Side-chain swaps in a nanobody designed against ribosomal protein uS8

The target is bacterial small ribosomal subunit protein uS8.

Target sequence: MTDPIADMLTRIRNANVVYRETVDVPASRMKRAIAQILKEEGFIRDYELVEDGKQGIIRLHLKYGPNRERVISGLKRISRPGLRVYAGYEELPRVLGGLGIAVLSTSKGIMTEKRARQEHIGGEVLCYVW

Starting nanobody (both chains are numbered sequentially): QVQLQESGGGLVQAGGSLRLSCAASGSTSDISMMGWYRQAPGKEREFVAGILLKWRTAYADSVKGRFTISRDNDTVYLQMNSLKPEDTAVYYCAAALYGNALSSGMYYYWGQGTQVTVSS

Modelled complex:
């Protein structure tokens, strides 16, 4: 696995396209932080950690509207191994004017661009979600 | 495939209100995002407000608390209260379909624009 975050985003995208209720990804500290942000921002219903005898599994509970609207409209990996992408405080991205989110890895942890702006810090731009 | 028609613009005194409407027609079943941009003379087009499906909204900092976006089926509305001369601009409706990536032309369909003029 050369890009675990891209793997997570791909699993979510594939499950979302076919309207699955859940999707499982191999757990890690960074992926749990991303899942927490997705829950807090309303893109998923919930997530849980499931024991598997190894590092564990994050089970994400996907969210759909009453007319089968997909709550997650898109996911894009931004920074990748071999081509990292950073943004300073002055260059923090806005995804669709704020309709979406950018998830950053900063010296103060994994957070959205909105939180990073409040903290006056930049970081590595991990992904966009909208 | 998708046509957007704005209405509701006009001339208003500072402190007044206007309500913009944008009706989408054509192949509208896949519209996931609708929103408003504006362009003042000598400035670049800027985001004003947007709505994702029916649940997530966003506003430019300069209009928060004064503007409210809402959506009813294929029509999006922008309620603009406490208008200021700096709100003077052409307001454009925009729409994006589900599955479109963030690329050049993020809102892939645009209306013709409606003029809003706020006098002091």
């Amino acid at each position: 696995m050369t890009d675990p975050i891209a793997d997570m985003l791909t699993r979510i995208r594939n499950a979302n396209v076919v309207y699955r209720e859940t999707v499982d990804v191999p757990a890690s500290r960074m992926k749990r932080a991303i899942a927490q942000i997705l829950k807090e921002e309303g893109f998923i219903r919930d997530y849980e950690l499931v024991e598997d005898g190894k590092q564990g599994i994050i089970r994400l509970h996907l969210k759909y509207g009453p007319n089968r609207e997909r709550v997650i409209s898109g996911l894009k990996r931004i920074s990748r191994p071999g081509l990292r992408v950073y943004a300073g405080y002055e260059e923090l991205p806005r995804v669709l004017g704020g309709l979406g989110i950018a998830v950053l890895s900063t010296s103060k942890g994994i957070m959205t661009e909105k939180r990073a702006r409040q903290e006056h810090i930049g970081g590595e731009v991990l992904c966009y979600v909208w | 495939q998708v046509q957007l028609q704005e209405s509701g613009g006009g001339l208003v005194q500072a402190g007044g209100s206007l309500r913009l409407s944008c009706a989408a027609s054509g192949s509208t079943s896949d519209i996931s995002m609708m929103g408003w941009y504006r362009q003042a003379p000598g400035k670049e087009r800027e985001f004003v407000a947007g709505i994702l499906l029916k649940w997530r909204t966003a506003y430019a900092d300069s209009v928060k608390g004064r503007f409210t976006i809402s959506r009813d089926n294929d029509t999006v509305y922008l309620q603009m209260n406490s208008l200021k001369p700096e709100d003077t601009a052409v307001y454009y409706c925009a729409a994006a379909l589900y599955g479109n990536a963030l690329s050049s032309g993020m809102y892939y369909y645009w209306g013709q624009g409606t003029q809003v003029t706020v006098s002091s």

None of these binders has been made or assayed, and all structures and binding effects are predictions.

Mutant G99A — predicted effect: neutral for binding. Binder G99, in CDR3, only grazes target S73, and alanine does the same. The added methyl group finds no new partner, and the starting design remains the parent sequence.

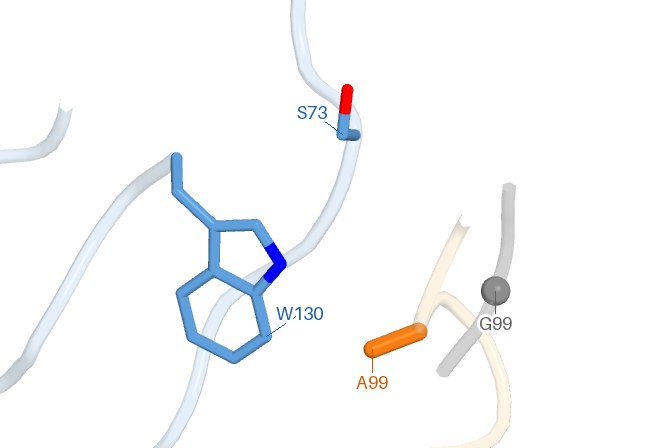
G99A beside target S73 and W130, with the old side chain in gray, the new one in orange and target residues in blue. Only one of the repeated predictions is pictured each time, with dashes for its possible hydrogen bonds; the text follows the consensus of the predictions, so the two can differ.

The L53G/G99A/L102I mutant, set against the parent sequence, is predicted to be a stronger binder. Binder L53 in CDR2 lies against target E69, and binder L102 in CDR3 against target W130, whereas none of the three new residues holds a steady contact. Instead, binder L52 gains packing on target W130. The loops may settle differently around this tryptophan, although no single swap can be credited. All three enter the parent sequence.

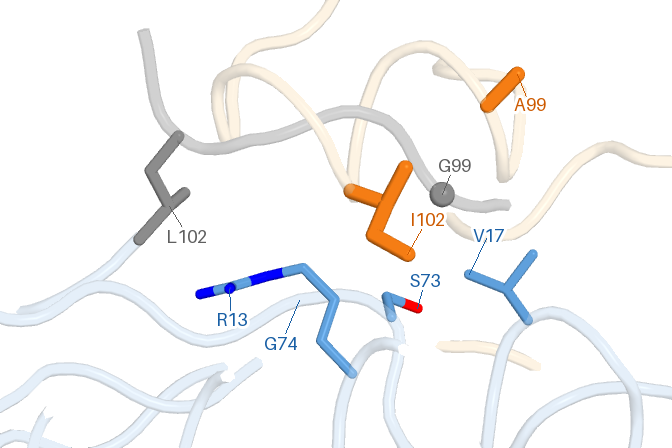
L102I and G99A with target R13, V17, S73 and G74, the old binder overlaid on the new pose.

Against the parent sequence, the D30E mutant ties on predicted affinity. Neither acid at this CDR1 position makes lasting contact with the target, so the extra methylene probably has little to act on. The binder keeps D30.

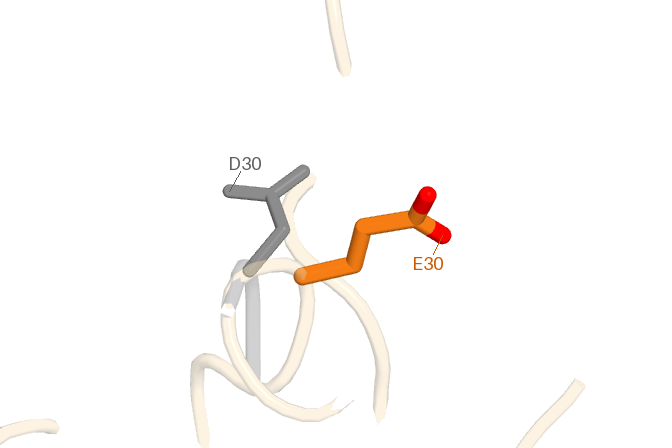
D30E with the old binder overlaid on the new pose and no target residue near enough to draw.

Mutant D30L/G50F — predicted effect: strongly unfavorable for binding. In the parent sequence, D30 has no stable partner and G50, in CDR2, brushes target L99. The mutant cannot be placed reliably on the target, so its contacts are unknown. A phenyl ring may not fit where glycine sits, but the CDR1 swap could also contribute. Both are dropped.

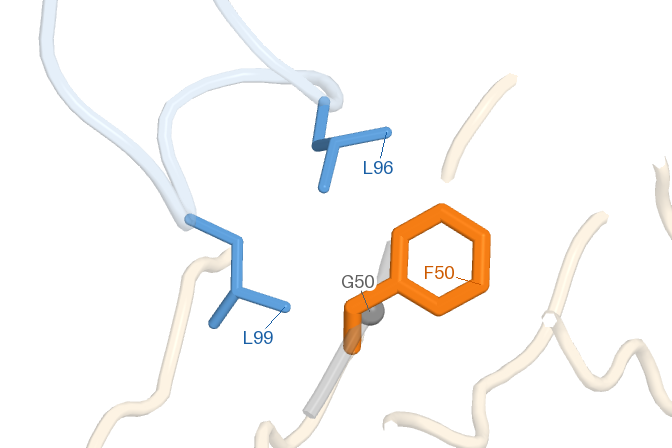
G50F with target L96 and L99.

The L52I/G105Y mutant, compared with the parent sequence, is expected to be a weaker binder. Isoleucine at binder position 52 still meets target L99 and W130, and position 105 in CDR3 has no steady contact before or after. However, the pose shifts, and binder W55 loses its packing against target F43. That lost aromatic contact may explain the decline, though either swap could cause it, and neither is kept.

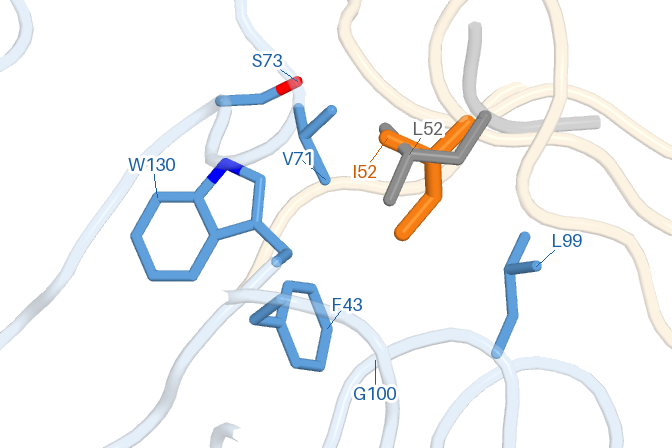
L52I among target F43, V71, S73, L99, G100 and W130.

Against the parent sequence, the G50T/Y59L mutant loses heavily on predicted affinity. Of these CDR2 residues, G50 lightly touches target L99 and Y59 has no steady partner, and with both replaced no dependable pose emerges. Both mutants that enlarge binder position 50 end this way, which suggests limited room there, although each carries a second swap. The parent sequence stands.

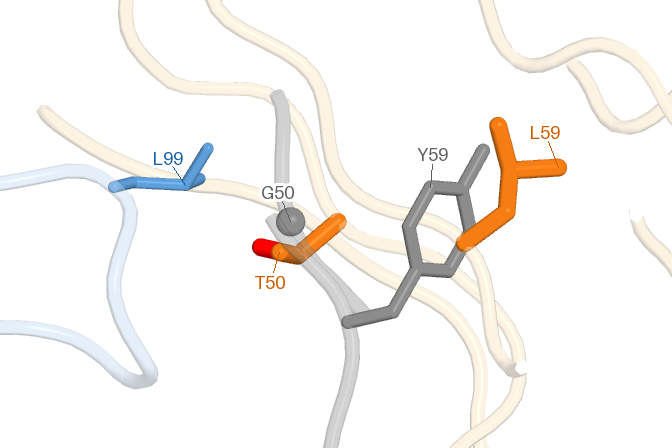
G50T and Y59L with target L99.

Mutant A101S — predicted effect: favorable for binding. Binder A101 skims target S73, G74 and W130, while serine makes equally light contact with target R13 and L75. The gains come from its CDR3 neighbors: A99 now rests on target W130, the N100 backbone hydrogen-bonds to target R13, and I102 reaches target A6 in a helix. The small polar side chain seems to help by reseating the loop. S101 joins the parent sequence.

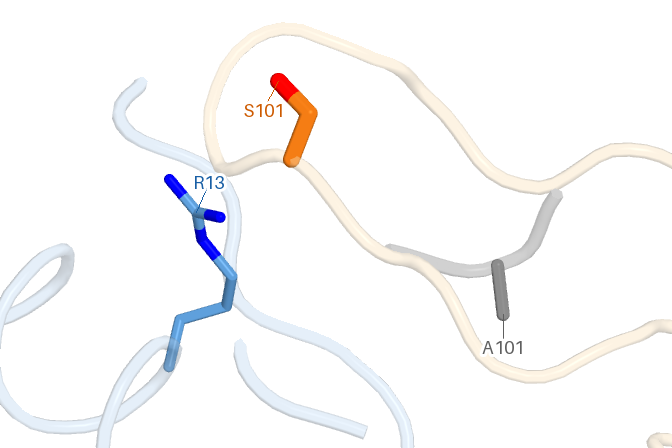
A101S near target R13, the old binder overlaid on the new pose.

The K54S/S103Y mutant, set against the parent sequence, is modelled as a stronger binder. Binder S54 keeps the backbone hydrogen bond to target E69 and trades the lysine's packing for a further hydrogen bond to that glutamate. In CDR3, where S103 only grazes target K76, Y103 lies against target R77 and R80, a common pairing of an aromatic ring with arginine. Binder A58 loses contact with target G98. Either swap may supply the gain, and both are carried forward.

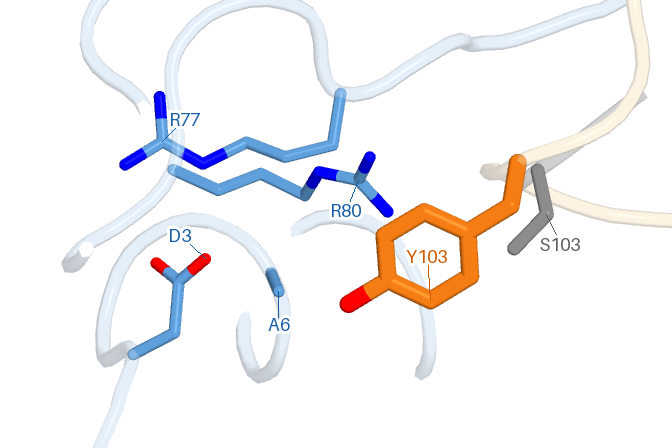
S103Y with target D3, A6, R77 and R80.

Against the parent sequence, the Y103D mutant is about level on computed affinity. Aspartate gives up the ring's packing and makes only glancing contact with target K76 and R80, while binder W55 loses a hydrogen bond to the backbone of target V71. Attraction to this basic patch may compensate, or the tyrosine's packing may simply be worth little. The binder retains Y103.

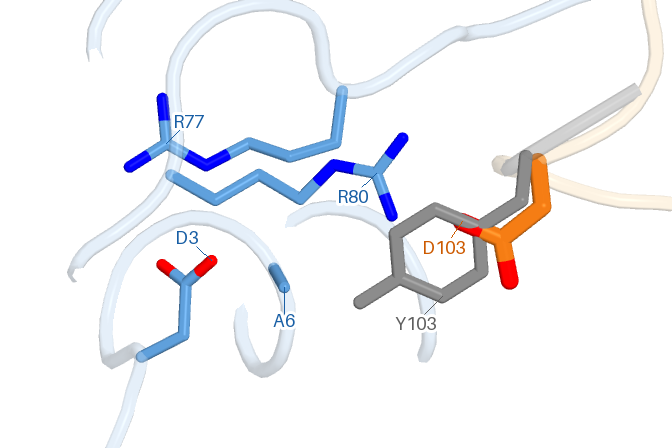
Y103D with target D3, A6, R77 and R80.

Mutant W55Q — predicted effect: strongly unfavorable for binding. The CDR2 tryptophan covers target G42, F43 and V71 and hydrogen-bonds to the backbone of that valine. Glutamine does none of this and merely brushes target P66. Binder A58 regains target G98, but that apparently cannot replace the broad, largely nonpolar face of the indole. The swap is discarded.

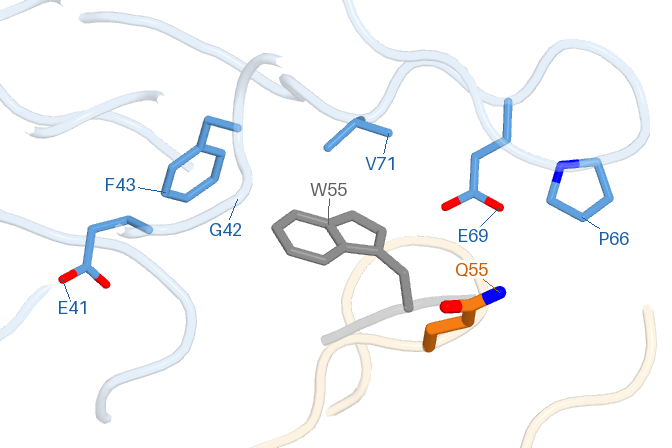
W55Q with target E41, G42, F43, P66, E69 and V71.

The Y98P mutant, relative to the parent sequence, is predicted to be a far weaker binder. Binder Y98 in CDR3 leans on target R70 and S73, whereas proline reaches only the serine. The adjacent binder A99 also loses its main-chain hydrogen bond with the backbone of target S73. Proline probably distorts the loop where it pairs with this target strand, besides removing the aromatic ring. The tyrosine stays.

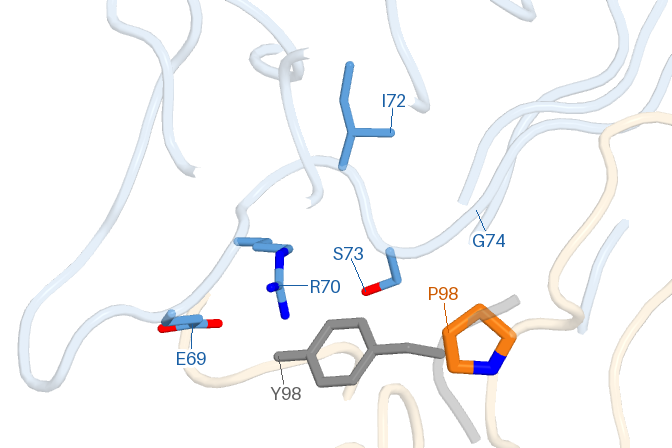
Y98P with target E69, R70, I72, S73 and G74.

Against the parent sequence, the I102Y mutant loses on predicted affinity. Binder I102 nestles against target A6, L9 and L75 and shares a backbone hydrogen bond with target R77. Tyrosine has only a faint contact with target R13. In addition, binder Y103 comes off target R77, and binder W55 loses its hydrogen bond to target V71. The aliphatic patch appears ill suited to a larger ring with a polar tip, and isoleucine is kept.

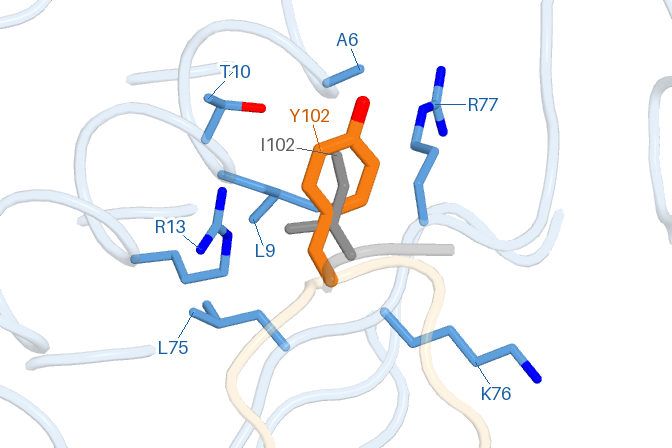
I102Y with target A6, L9, T10, R13, L75, K76 and R77.

Mutant M106P — predicted effect: favorable for binding. Binder M106 in CDR3 contacts target V95, L96 and W130, and proline keeps the last two. Elsewhere, binder F47 gains packing on target L99, binder L52 meets target F43, and the binder G105 backbone hydrogen-bonds to target K76. The hydrogen bond from binder W55 to target V71 is lost, as is the contact of binder Y98 with target R70. Proline may stiffen the loop in a shape that fits this surface, and it enters the parent sequence.

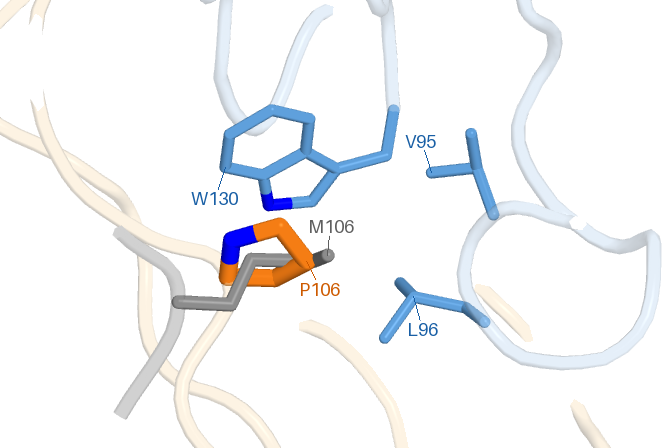
M106P with target V95, L96 and W130.

The S104E mutant, set against the parent sequence, is expected to be a roughly equivalent binder. Serine and glutamate at this CDR3 position both just reach target K76 and W130. No salt bridge to the lysine appears, which may be why the charge adds little. The binder keeps S104.

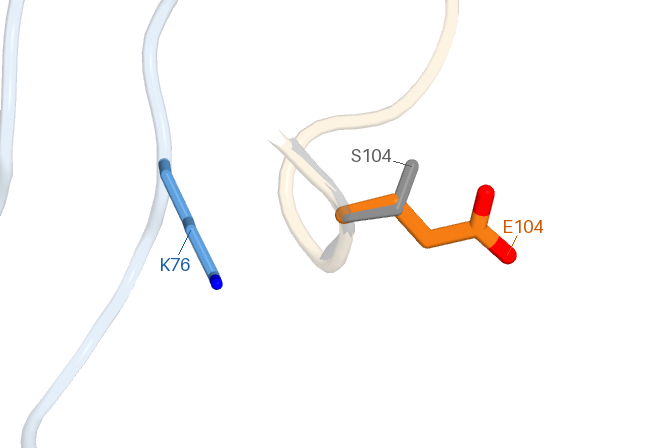
S104E near target K76.

Against the parent sequence, the N100R mutant loses by a wide margin on predicted affinity. Its backbone hydrogen bond to target R13 survives, and binder Y98 gains contact with target G74. However, binder A99 and G105 lose their hydrogen bonds to target S73 and K76, respectively, and binder F47 parts from target L99. A long, positive side chain close to the target's arginine plausibly pushes CDR3 out of place. The swap is not adopted.

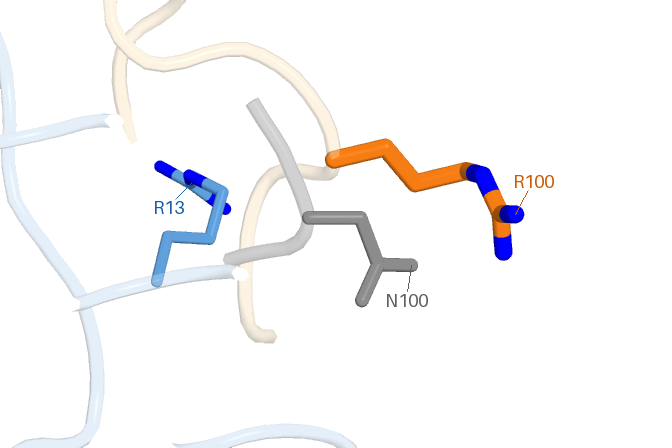
N100R near target R13.

The best design overall is L53G/K54S/G99A/A101S/L102I/S103Y/M106P. It is predicted to bind far better than the starting nanobody, and its interface is modelled with confidence.

Final sequence: QVQLQESGGGLVQAGGSLRLSCAASGSTSDISMMGWYRQAPGKEREFVAGILGSWRTAYADSVKGRFTISRDNDTVYLQMNSLKPEDTAVYYCAAALYANSIYSGPYYYWGQGTQVTVSS

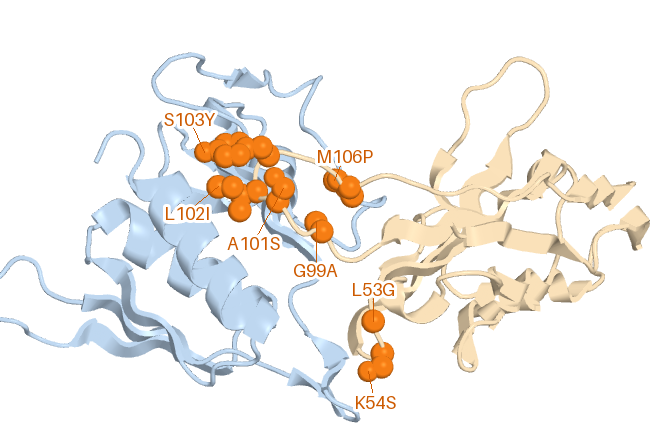
The whole final complex, with the target in pale blue, the binder in pale orange and side chains that differ from the start as orange spheres.

The predictions favor a binder that covers target F43, L96, L99 and W130 with nonpolar side chains, supplied here by binder M33, F47, L52, A58, A99, P106 and Y108. They favor a large aromatic residue at binder position 55, against target G42, F43 and V71, and a branched aliphatic one at position 102, against target A6 and L9. Among the polar contacts, binder S54 hydrogen-bonds to target E69, and binder R56, which is never varied, forms a salt bridge with target E41.

In CDR3, the predictions appear to reward loop shape, with serine at 101 and proline at 106 accompanying backbone hydrogen bonds from binder positions 99, 100, 102 and 105 to target S73, R13, R77 and K76, respectively. Binder positions 30, 103 and 104 tolerate the acidic swaps tried. The predictions disfavor glutamine at binder position 55, proline at 98, arginine at 100 and tyrosine at 102. Less certainly, because the evidence comes from paired swaps, they also argue against enlarging binder G50 or replacing binder L52 with isoleucine.